# Editing a minibinder against a Haemophilus phage tail protein

The target was a phage tail protein from Haemophilus, possibly a single domain of it. Its binding site consisted of a loop and the neighboring strands, and the binder was a 69-residue miniprotein. All structures and outcomes were computed rather than measured, so every statement about binding is a prediction from a modeled interface.

Target sequence: MLIHNEVRNEIVTLIKNNIPEIGNVYNGRAFFTSLKQQLPAISVFLDDAECDFKVMGESEWQAELNISIFLPYSEGEPNIDRIAEKVNSLITFTGYRHIQFVRGIQYRYGYDEDNASWMNGTLSYLIEYGRAPIK

Starting binder: SEVRRFTMEVEGRDVEIEARRRDDHVLVELRFGNDTAHANLRAADLREFDAESIKRPVYRYAERALEPR

Folding the sequences together gives this model.
Amino acid sequence: MLIHNEVRNEIVTLIKNNIPEIGNVYNGRAFFTSLKQQLPAISVFLDDAECDFKVMGESEWQAELNISIFLPYSEGEPNIDRIAEKVNSLITFTGYRHIQFVRGIQYRYGYDEDNASWMNGTLSYLIEYGRAPIK
Amino acid sequence: SEVRRFTMEVEGRDVEIEARRRDDHVLVELRFGNDTAHANLRAADLREFDAESIKRPVYRYAERALEPR
């Protein structure tokens, strides 16, 4: 649905405008074909979007927003943490067009188990969003 | 930037509120124990920029913030 894309795109635009050291910000799960050209990267994706049955006419949604920060493996957790702090401050203190509620639920490290080429940190948020009332 | 600070009691717990008006938005931080949550209200949806007017739309978000993870 277009609303989910609009929510992801607002987050992508916000990150691009405020965290310029991340060269690539993806709307949706990232797909890497060239780490040298694509890292550092951020992927913005939603999971488990559910509609509020009590407000169907206003299309209120609840979902898990995931923001995954990918760096070369050699950068390590401190560098991921530094960027994650900037992302968290940005995500939690912004006047969104559609997002009405944000609560952090998890922060997880991950790494490329096959080639040890990248490492990530994923910030997960519970969000609520909907369209503005049409006037 | 206008700011309002107050405490709400929600389901027997105190939730500290800090609301900031920025342009057409009211950005609300909810603090409870060691946790935080954030809400984004439209300024146009508030009768006044005061604690009583902010509490009404924020109450459901405070309830959501207190839910177990």
């Amino acid at each position: 649905m277009l609303i989910h894309n609009e929510v992801r795109n607002e987050i992508v635009t916000l990150i691009k405008n405020n965290i310029p050291e991340i060269g690539n910000v993806y709307n949706g799960r990232a797909f890497f074909t060239s780490l040298k050209q694509q890292l550092p990267a951020i992927s913005v994706f939603l999971d488990d979007a559910e509609c509020d049955f009590k407000v169907m006419g206003e299309s209120e949604w609840q979902a898990e927003l995931n923001i995954s920060i990918f760096l070369p493996y050699s950068e390590g957790e401190p560098n991921i943490d530094r960027i994650a702090e900037k992302v968290n401050s940005l995500i939690t203190f912004t006047g969104y067009r559609h997002i009405q509620f944000v609560r952090g639920i998890q922060y997880r490290y991950g790494y490329d188990e096959d080639n040890a080429s990248w490492m990530n940190g994923t910030l997960s948020y519970l969000i609520e969003y909907g369209r503005a009332p049409i006037k | 930037s206008e700011v309002r600070r107050f405490t709400m009691e929600v389901e027997g717990r105190d939730v500290e509120i800090e609301a900031r008006r920025r342009d057409d938005h009211v950005l609300v931080e909810l603090r409870f124990g060691n946790d935080t949550a954030h809400a984004n209200l439209r300024a146009a949806d508030l009768r006044e920029f005061d604690a009583e007017s902010i509490k009404r739309p924020v109450y459901r978000y405070a309830e959501r913030a207190l839910e177990p993870r």

In the starting model, the binder's sheet covered the target loop around Phe93, while its fourth strand made backbone hydrogen bonds with target Gln100 and Val102. The binder's helix lay over target Phe101 and reached Gln62 and Glu128. Each variant was compared with the current lead, initially this design.

## R20L and L27F

The variant with R20L and L27F underperformed the starting design in silico. Binder Arg20, in the second strand, had rested against target Phe93, whereas Leu20 found no lasting partner. In the third strand, Phe27 added target Gly95 to the leucine's contacts with Phe93 and Thr94, but binder Asn40 lost its hydrogen bond to target Ile99. The larger ring may have nudged the loop.

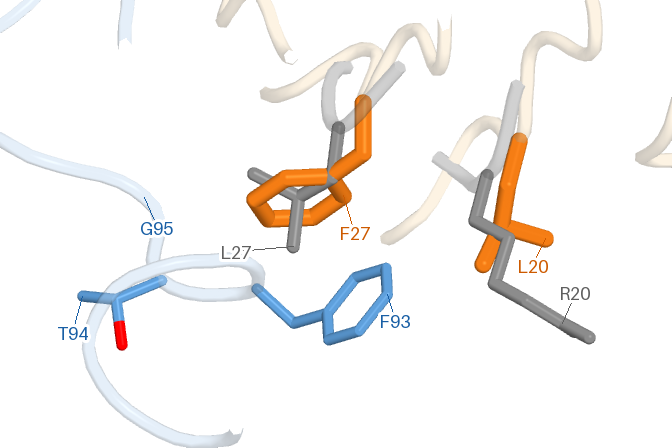
L27F and R20L near target Phe93, Thr94 and Gly95, with old side chains in gray, new ones in orange and target residues in blue. Only one of the repeated predictions is pictured each time, with dashes for its possible hydrogen bonds; a bond that most other predictions lack is treated as absent in the text.

## D24E and F32L

Together, D24E and F32L outperformed the current lead in silico and were carried forward. The contacts did not explain the gain. Binder loop position 24 had no stable target contact before or after, and Leu32 gave up the phenylalanine's faint contact with target Arg103. Binder Ala65 also lost interactions with target Phe101 and Arg103.

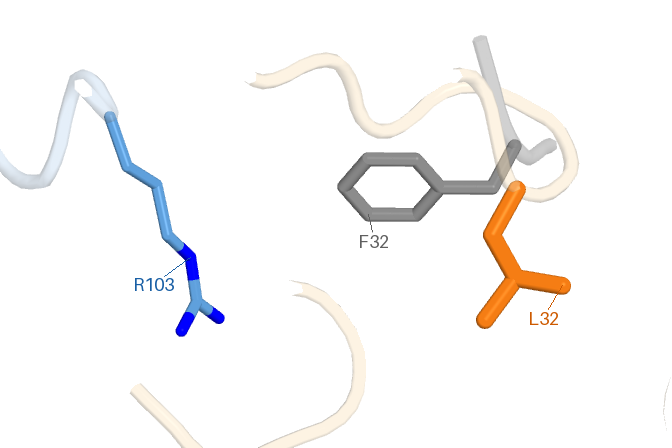
F32L beside target Arg103.

## H25F, L27V and A39Q

Combining H25F, L27V and A39Q produced a variant that underperformed severely in silico, with no reliable binding arrangement. In the current lead, binder His25 and Leu27 touched target Gly95 and Thr94, and Ala39 sat close to target Gln100 and Phe101. Glutamine may have crowded the paired strands, although no single edit could be blamed.

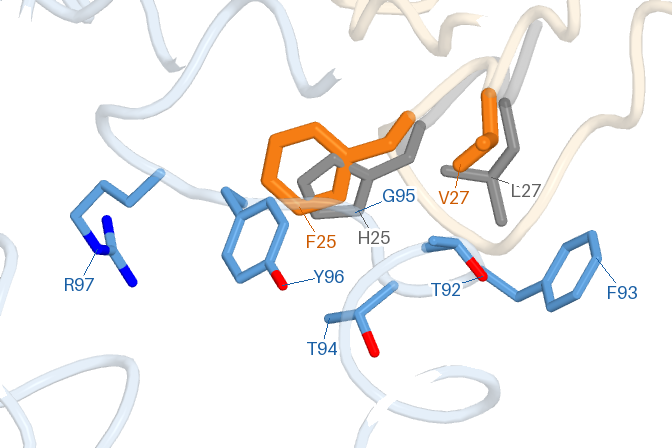
H25F and L27V along the target loop from Thr92 to Arg97.

## H25F and Y61F

H25F with Y61F matched the current lead in silico and was not adopted. Binder Phe25 extended the histidine's contact from target Gly95 to Tyr96. On the helix, Phe61 lacked the hydroxyl that had bonded to target Gln100 but still lay against Gln100 and Phe101, and also touched Glu128. Binder Arg60 now bonded to Gln100, possibly compensating.

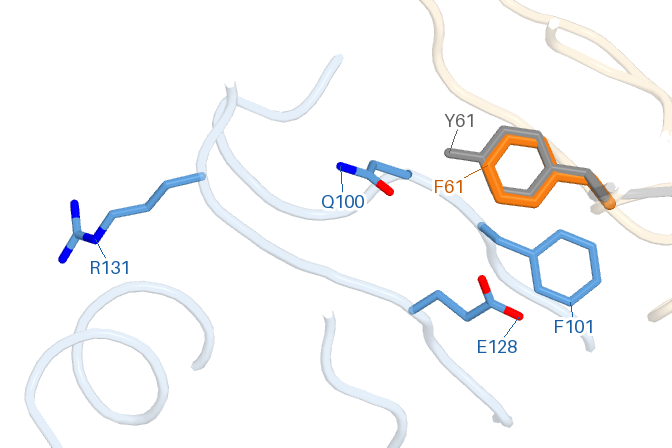
Y61F among target Gln100, Phe101, Glu128 and Arg131.

## E29K and R60L

The E29K and R60L variant underperformed in silico. Binder position 29 only grazed target Phe93 with either charge. On the helix, however, binder Arg60 had formed salt bridges with target Glu60 and Glu128, and leucine made no persistent contact. Removing a positive charge from this acidic patch was the likelier cause.

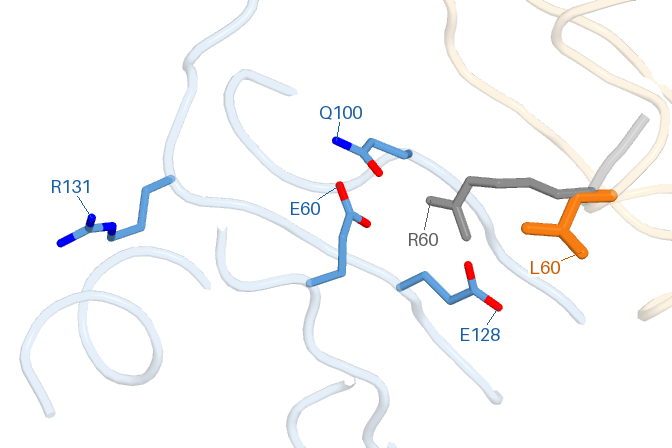
R60L with target Glu60, Gln100, Glu128 and Arg131.

## H38Y and R64K

In silico, H38Y and R64K left performance essentially unchanged, and the current lead stayed. Binder Tyr38 kept the histidine's contact with target Thr92 and its backbone pairing with Val102. Lys64 preserved the arginine's interactions with target Phe101, Arg103 and Glu128 and added a hydrogen bond to Gln62. Either long, positive side chain appeared to suit this position.

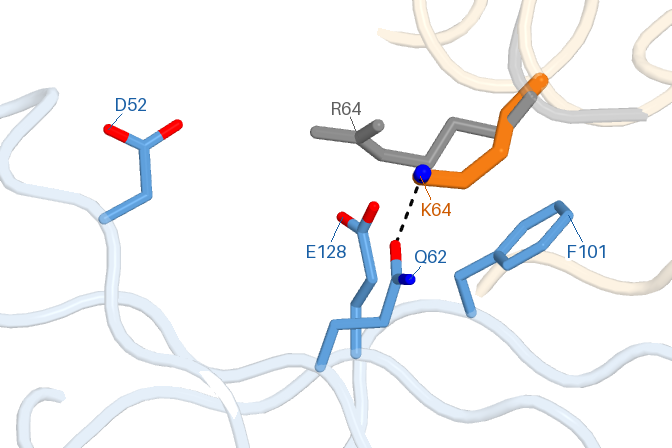
R64K with target Asp52, Gln62, Phe101 and Glu128.

## N40S and E67R

With N40S and E67R, the binder underperformed the current lead in silico. Binder Asn40 had touched target Gly95 and Gln100 and hydrogen-bonded to the backbone of Tyr96 and Ile99. Serine, probably too short to bridge the loop, retained only the backbone pairing with Gln100. New bonds from binder His25 and Arg42 to the loop did not make up the difference. Position 67 kept its backbone bond to target Arg103.

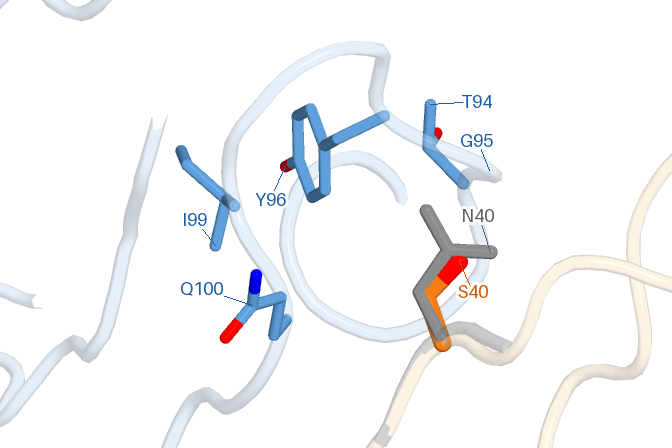
N40S near target Thr94, Gly95, Tyr96, Ile99 and Gln100.

## L27Y, H38L and N40W

The variant carrying L27Y, H38L and N40W underperformed by a wide margin in silico, and no dependable complex was predicted. The replaced binder residues had contacted target Thr94, Thr92 and the stretch from Gly95 to Gln100, respectively. Tryptophan could not reproduce the hydrogen bonding of asparagine's amide, and its bulk, together with that of Tyr27, may have obstructed the loop.

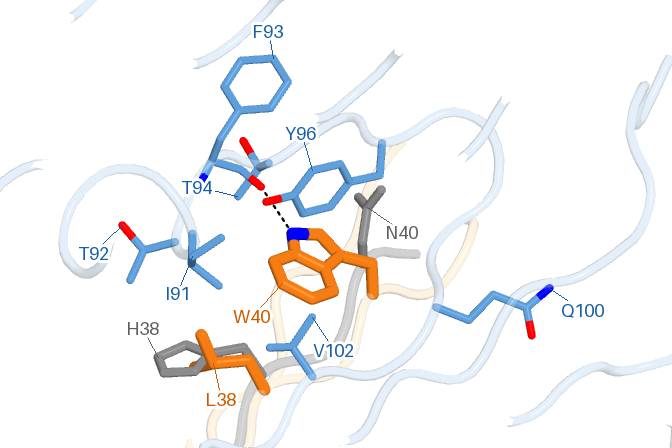
N40W and H38L near target Thr92, Phe93, Tyr96, Gln100 and Val102.

## E29K, H38Y and Y61F

E29K, H38Y and Y61F jointly outperformed the current lead in silico, and all three were kept. Binder Lys29 had no consistent target contact, Tyr38 preserved the interactions with target Thr92 and Val102, and Phe61 covered target Gln100 and Phe101 without the tyrosine's hydrogen bond. Elsewhere, binder Arg20 met target Phe93, Arg60 bonded to Gln100, and the Pro68 backbone bonded to Arg103. Each edit had appeared earlier in a variant that brought no gain, so the credit belonged to the combination.

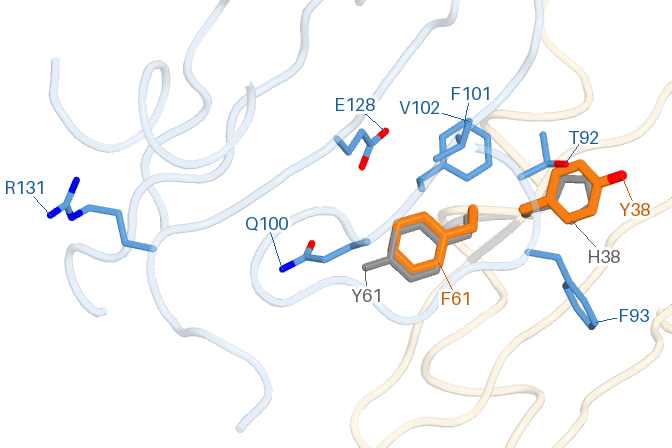
H38Y and Y61F with target Thr92, Phe93, Gln100, Phe101, Val102 and Glu128.

## E18M, K29R and F61M

A variant with E18M, K29R and F61M underperformed in silico. Binder Met18 and Arg29 both gained contact with target Phe93, and Met61 still touched target Gln100 and Phe101. Binder Arg60, however, lost its links to target Glu60, Gln100 and Glu128. A rigid ring at position 61 may have supported the adjacent arginine better than flexible methionine did.

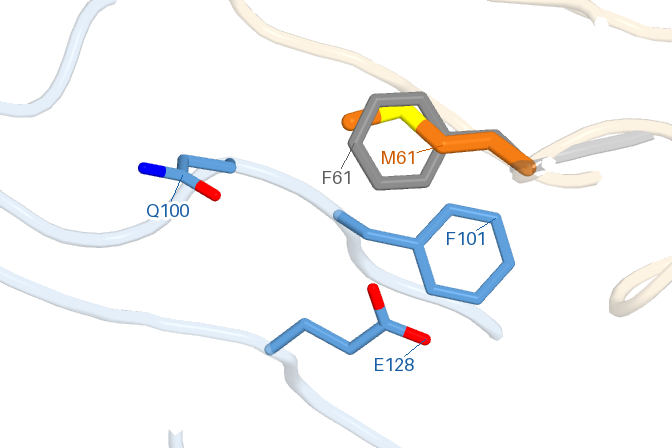
F61M beside target Gln100, Phe101 and Glu128.

## A39S and R69Y

Introducing A39S and R69Y also made the binder underperform in silico. Binder Ser39, like alanine, merely brushed target Gln100 and Phe101. At the C-terminus, Tyr69 removed a like-charge encounter with target Arg103 and settled against Ile105 and Leu126. The cost was the arginine's hydrogen bond to target Gly104 and the Pro68 bond to Arg103, which may have outweighed the new hydrophobic contact.

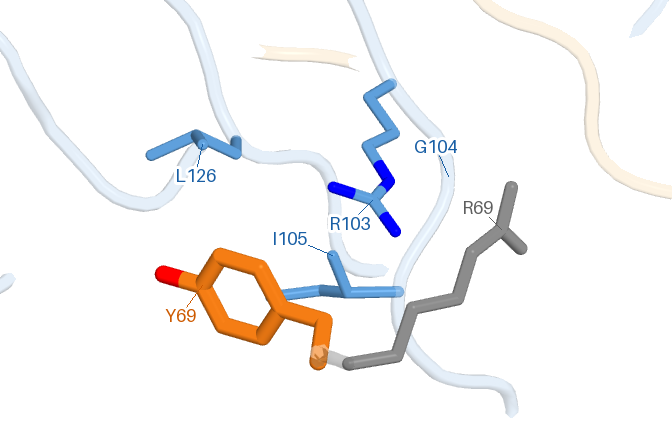
R69Y near target Arg103, Gly104, Ile105 and Leu126.

## H25F and L27P

The pairing of H25F with L27P outperformed the current lead in silico and replaced it. Where histidine had touched only target Gly95, binder Phe25 spread across Gly95, Tyr96 and Arg97. Pro27 maintained the leucine's contacts with target Phe93 and Thr94. Binder Glu18 reached Phe93, although the Pro68 bond to target Arg103 disappeared. Since H25F had brought no gain in earlier combinations, compact proline may have helped the ring sit against the loop, but neither edit was tested alone.

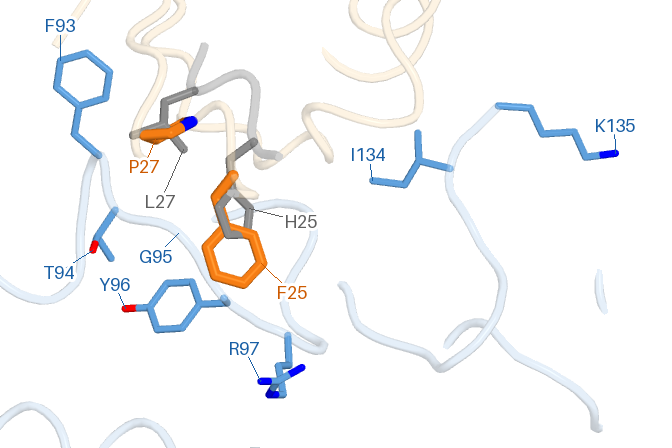
H25F and L27P along target Phe93, Thr94, Gly95, Tyr96 and Arg97.

## F25I and R60D

After F25I and R60D, the binder underperformed drastically in silico and could not be placed on the target with confidence. Isoleucine removed the flat ring that had covered target Gly95 to Arg97. Aspartate put a negative charge where binder Arg60 had paired with target Glu60 and Glu128. Repulsion there would fit the earlier decline with R60L, though both edits could have contributed.

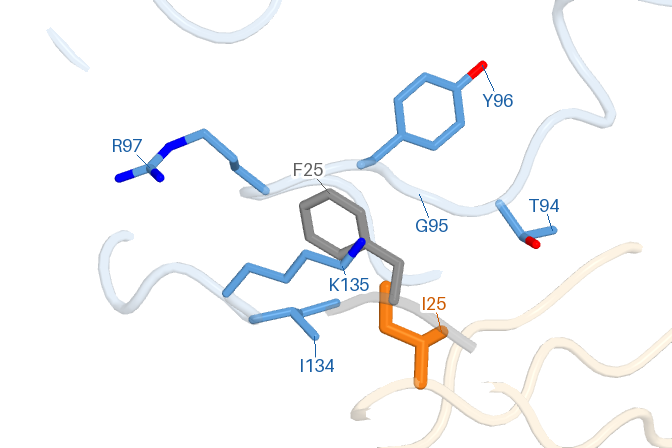
F25I near target Thr94, Gly95, Tyr96 and Arg97.

## E24I and A65K

E24I and A65K gave a variant that strongly underperformed in silico. Binder position 24 remained without a regular target partner. On the helix, Ala65 had been in marginal contact with target Phe101 and Arg103, and lysine only skimmed the latter. Neighboring binder Arg64 lost its interactions with target Gln62, Phe101 and Arg103, suggesting that a long, positive side chain beside Arg103 had shifted the helix end.

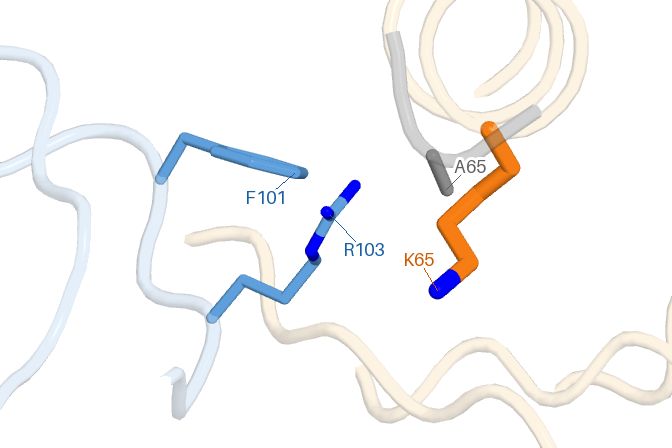
A65K beside target Phe101 and Arg103.

## E18L, F25Y and A37Q

The combination of E18L, F25Y and A37Q underperformed markedly in silico. Each new binder residue kept its predecessor's target partners: Phe93 for Leu18, Gly95 to Arg97 for Tyr25, and Phe101 and Arg103 for Gln37. However, binder Arg64 lost its hydrogen bonds to target Gln62 and Arg103, and binder Glu67 lost its bond to Arg103. Glutamine, the edit nearest Arg103, may have crowded this region.

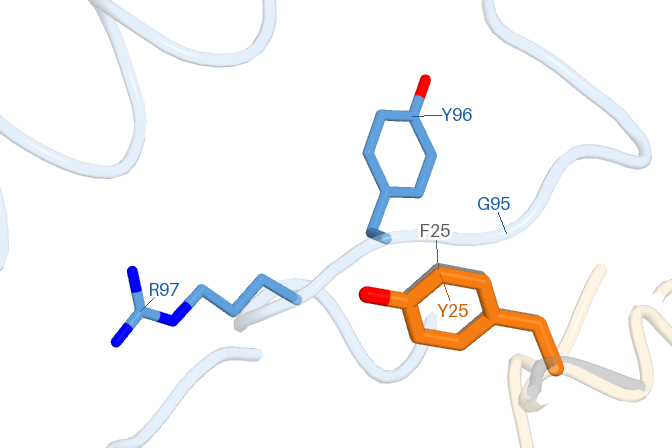
F25Y against target Gly95, Tyr96 and Arg97.

## R42H and E67M

R42H with E67M performed on a par with the current lead in silico and was not retained. Binder His42 traded the arginine's hydrogen bond to the target Arg97 backbone for packing against that residue, and Asn40 gained contact with target Tyr96. Met67 still bonded to target Arg103 through its backbone, an interaction available to many side-chain types.

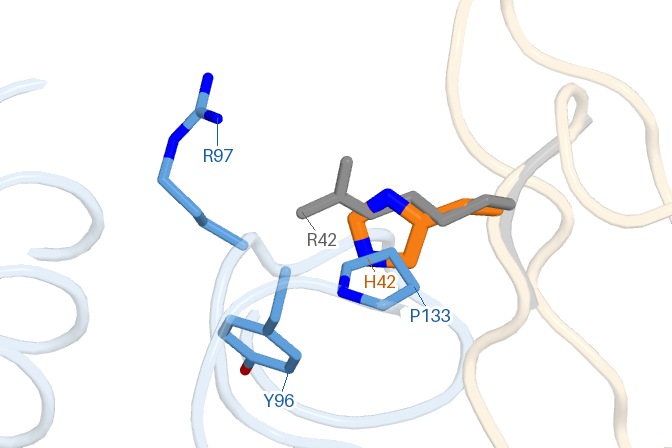
R42H near target Tyr96, Arg97 and Pro133.

## The final design

The best design overall was the one produced by H25F and L27P, which also carried D24E, F32L, E29K, H38Y and Y61F. It far outperformed the starting binder in silico, and its interface was predicted with confidence.

Final binder: SEVRRFTMEVEGRDVEIEARRRDEFVPVKLRLGNDTAYANLRAADLREFDAESIKRPVYRFAERALEPR

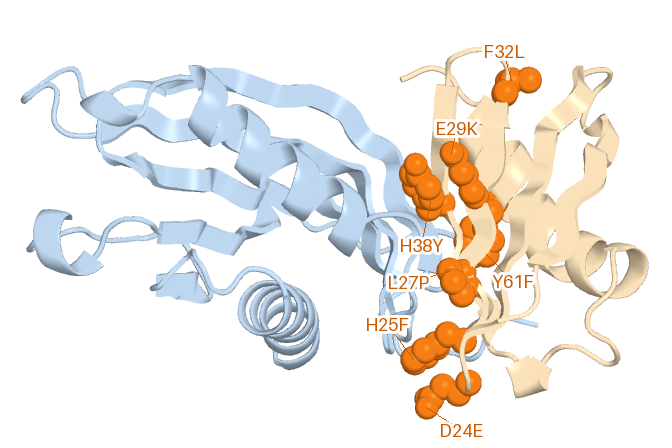
The final complex, with the target in pale blue, the binder in pale orange and side chains that differ from the start as orange spheres.

## What the predictions favored for this target

Because edits always came in groups, these preferences are inferences. The predictions favored a binder strand paired with target Gln100 and Val102, with histidine or tyrosine at position 38 and asparagine at 40 to hydrogen-bond to the loop backbone. Over the target loop, they favored phenylalanine at binder position 25 together with proline at 27. Variants with large rings at 27 fared worse, and added contact with target Phe93 did not ensure a gain.

On the binder helix, the predictions favored positive charge facing the target's acidic patch: arginine at 60 for Glu60 and Glu128, and arginine or lysine at 64 for Glu128. An aromatic ring at 61 suited target Gln100 and Phe101, with no apparent need for a hydroxyl.

Near target Phe101 and Arg103, the predictions favored keeping alanine at binder positions 37, 39 and 65, while the more peripheral positions 42 and 67 appeared tolerant. The changes to avoid were enlarging those alanines, replacing Asn40, and removing or reversing the charge of Arg60.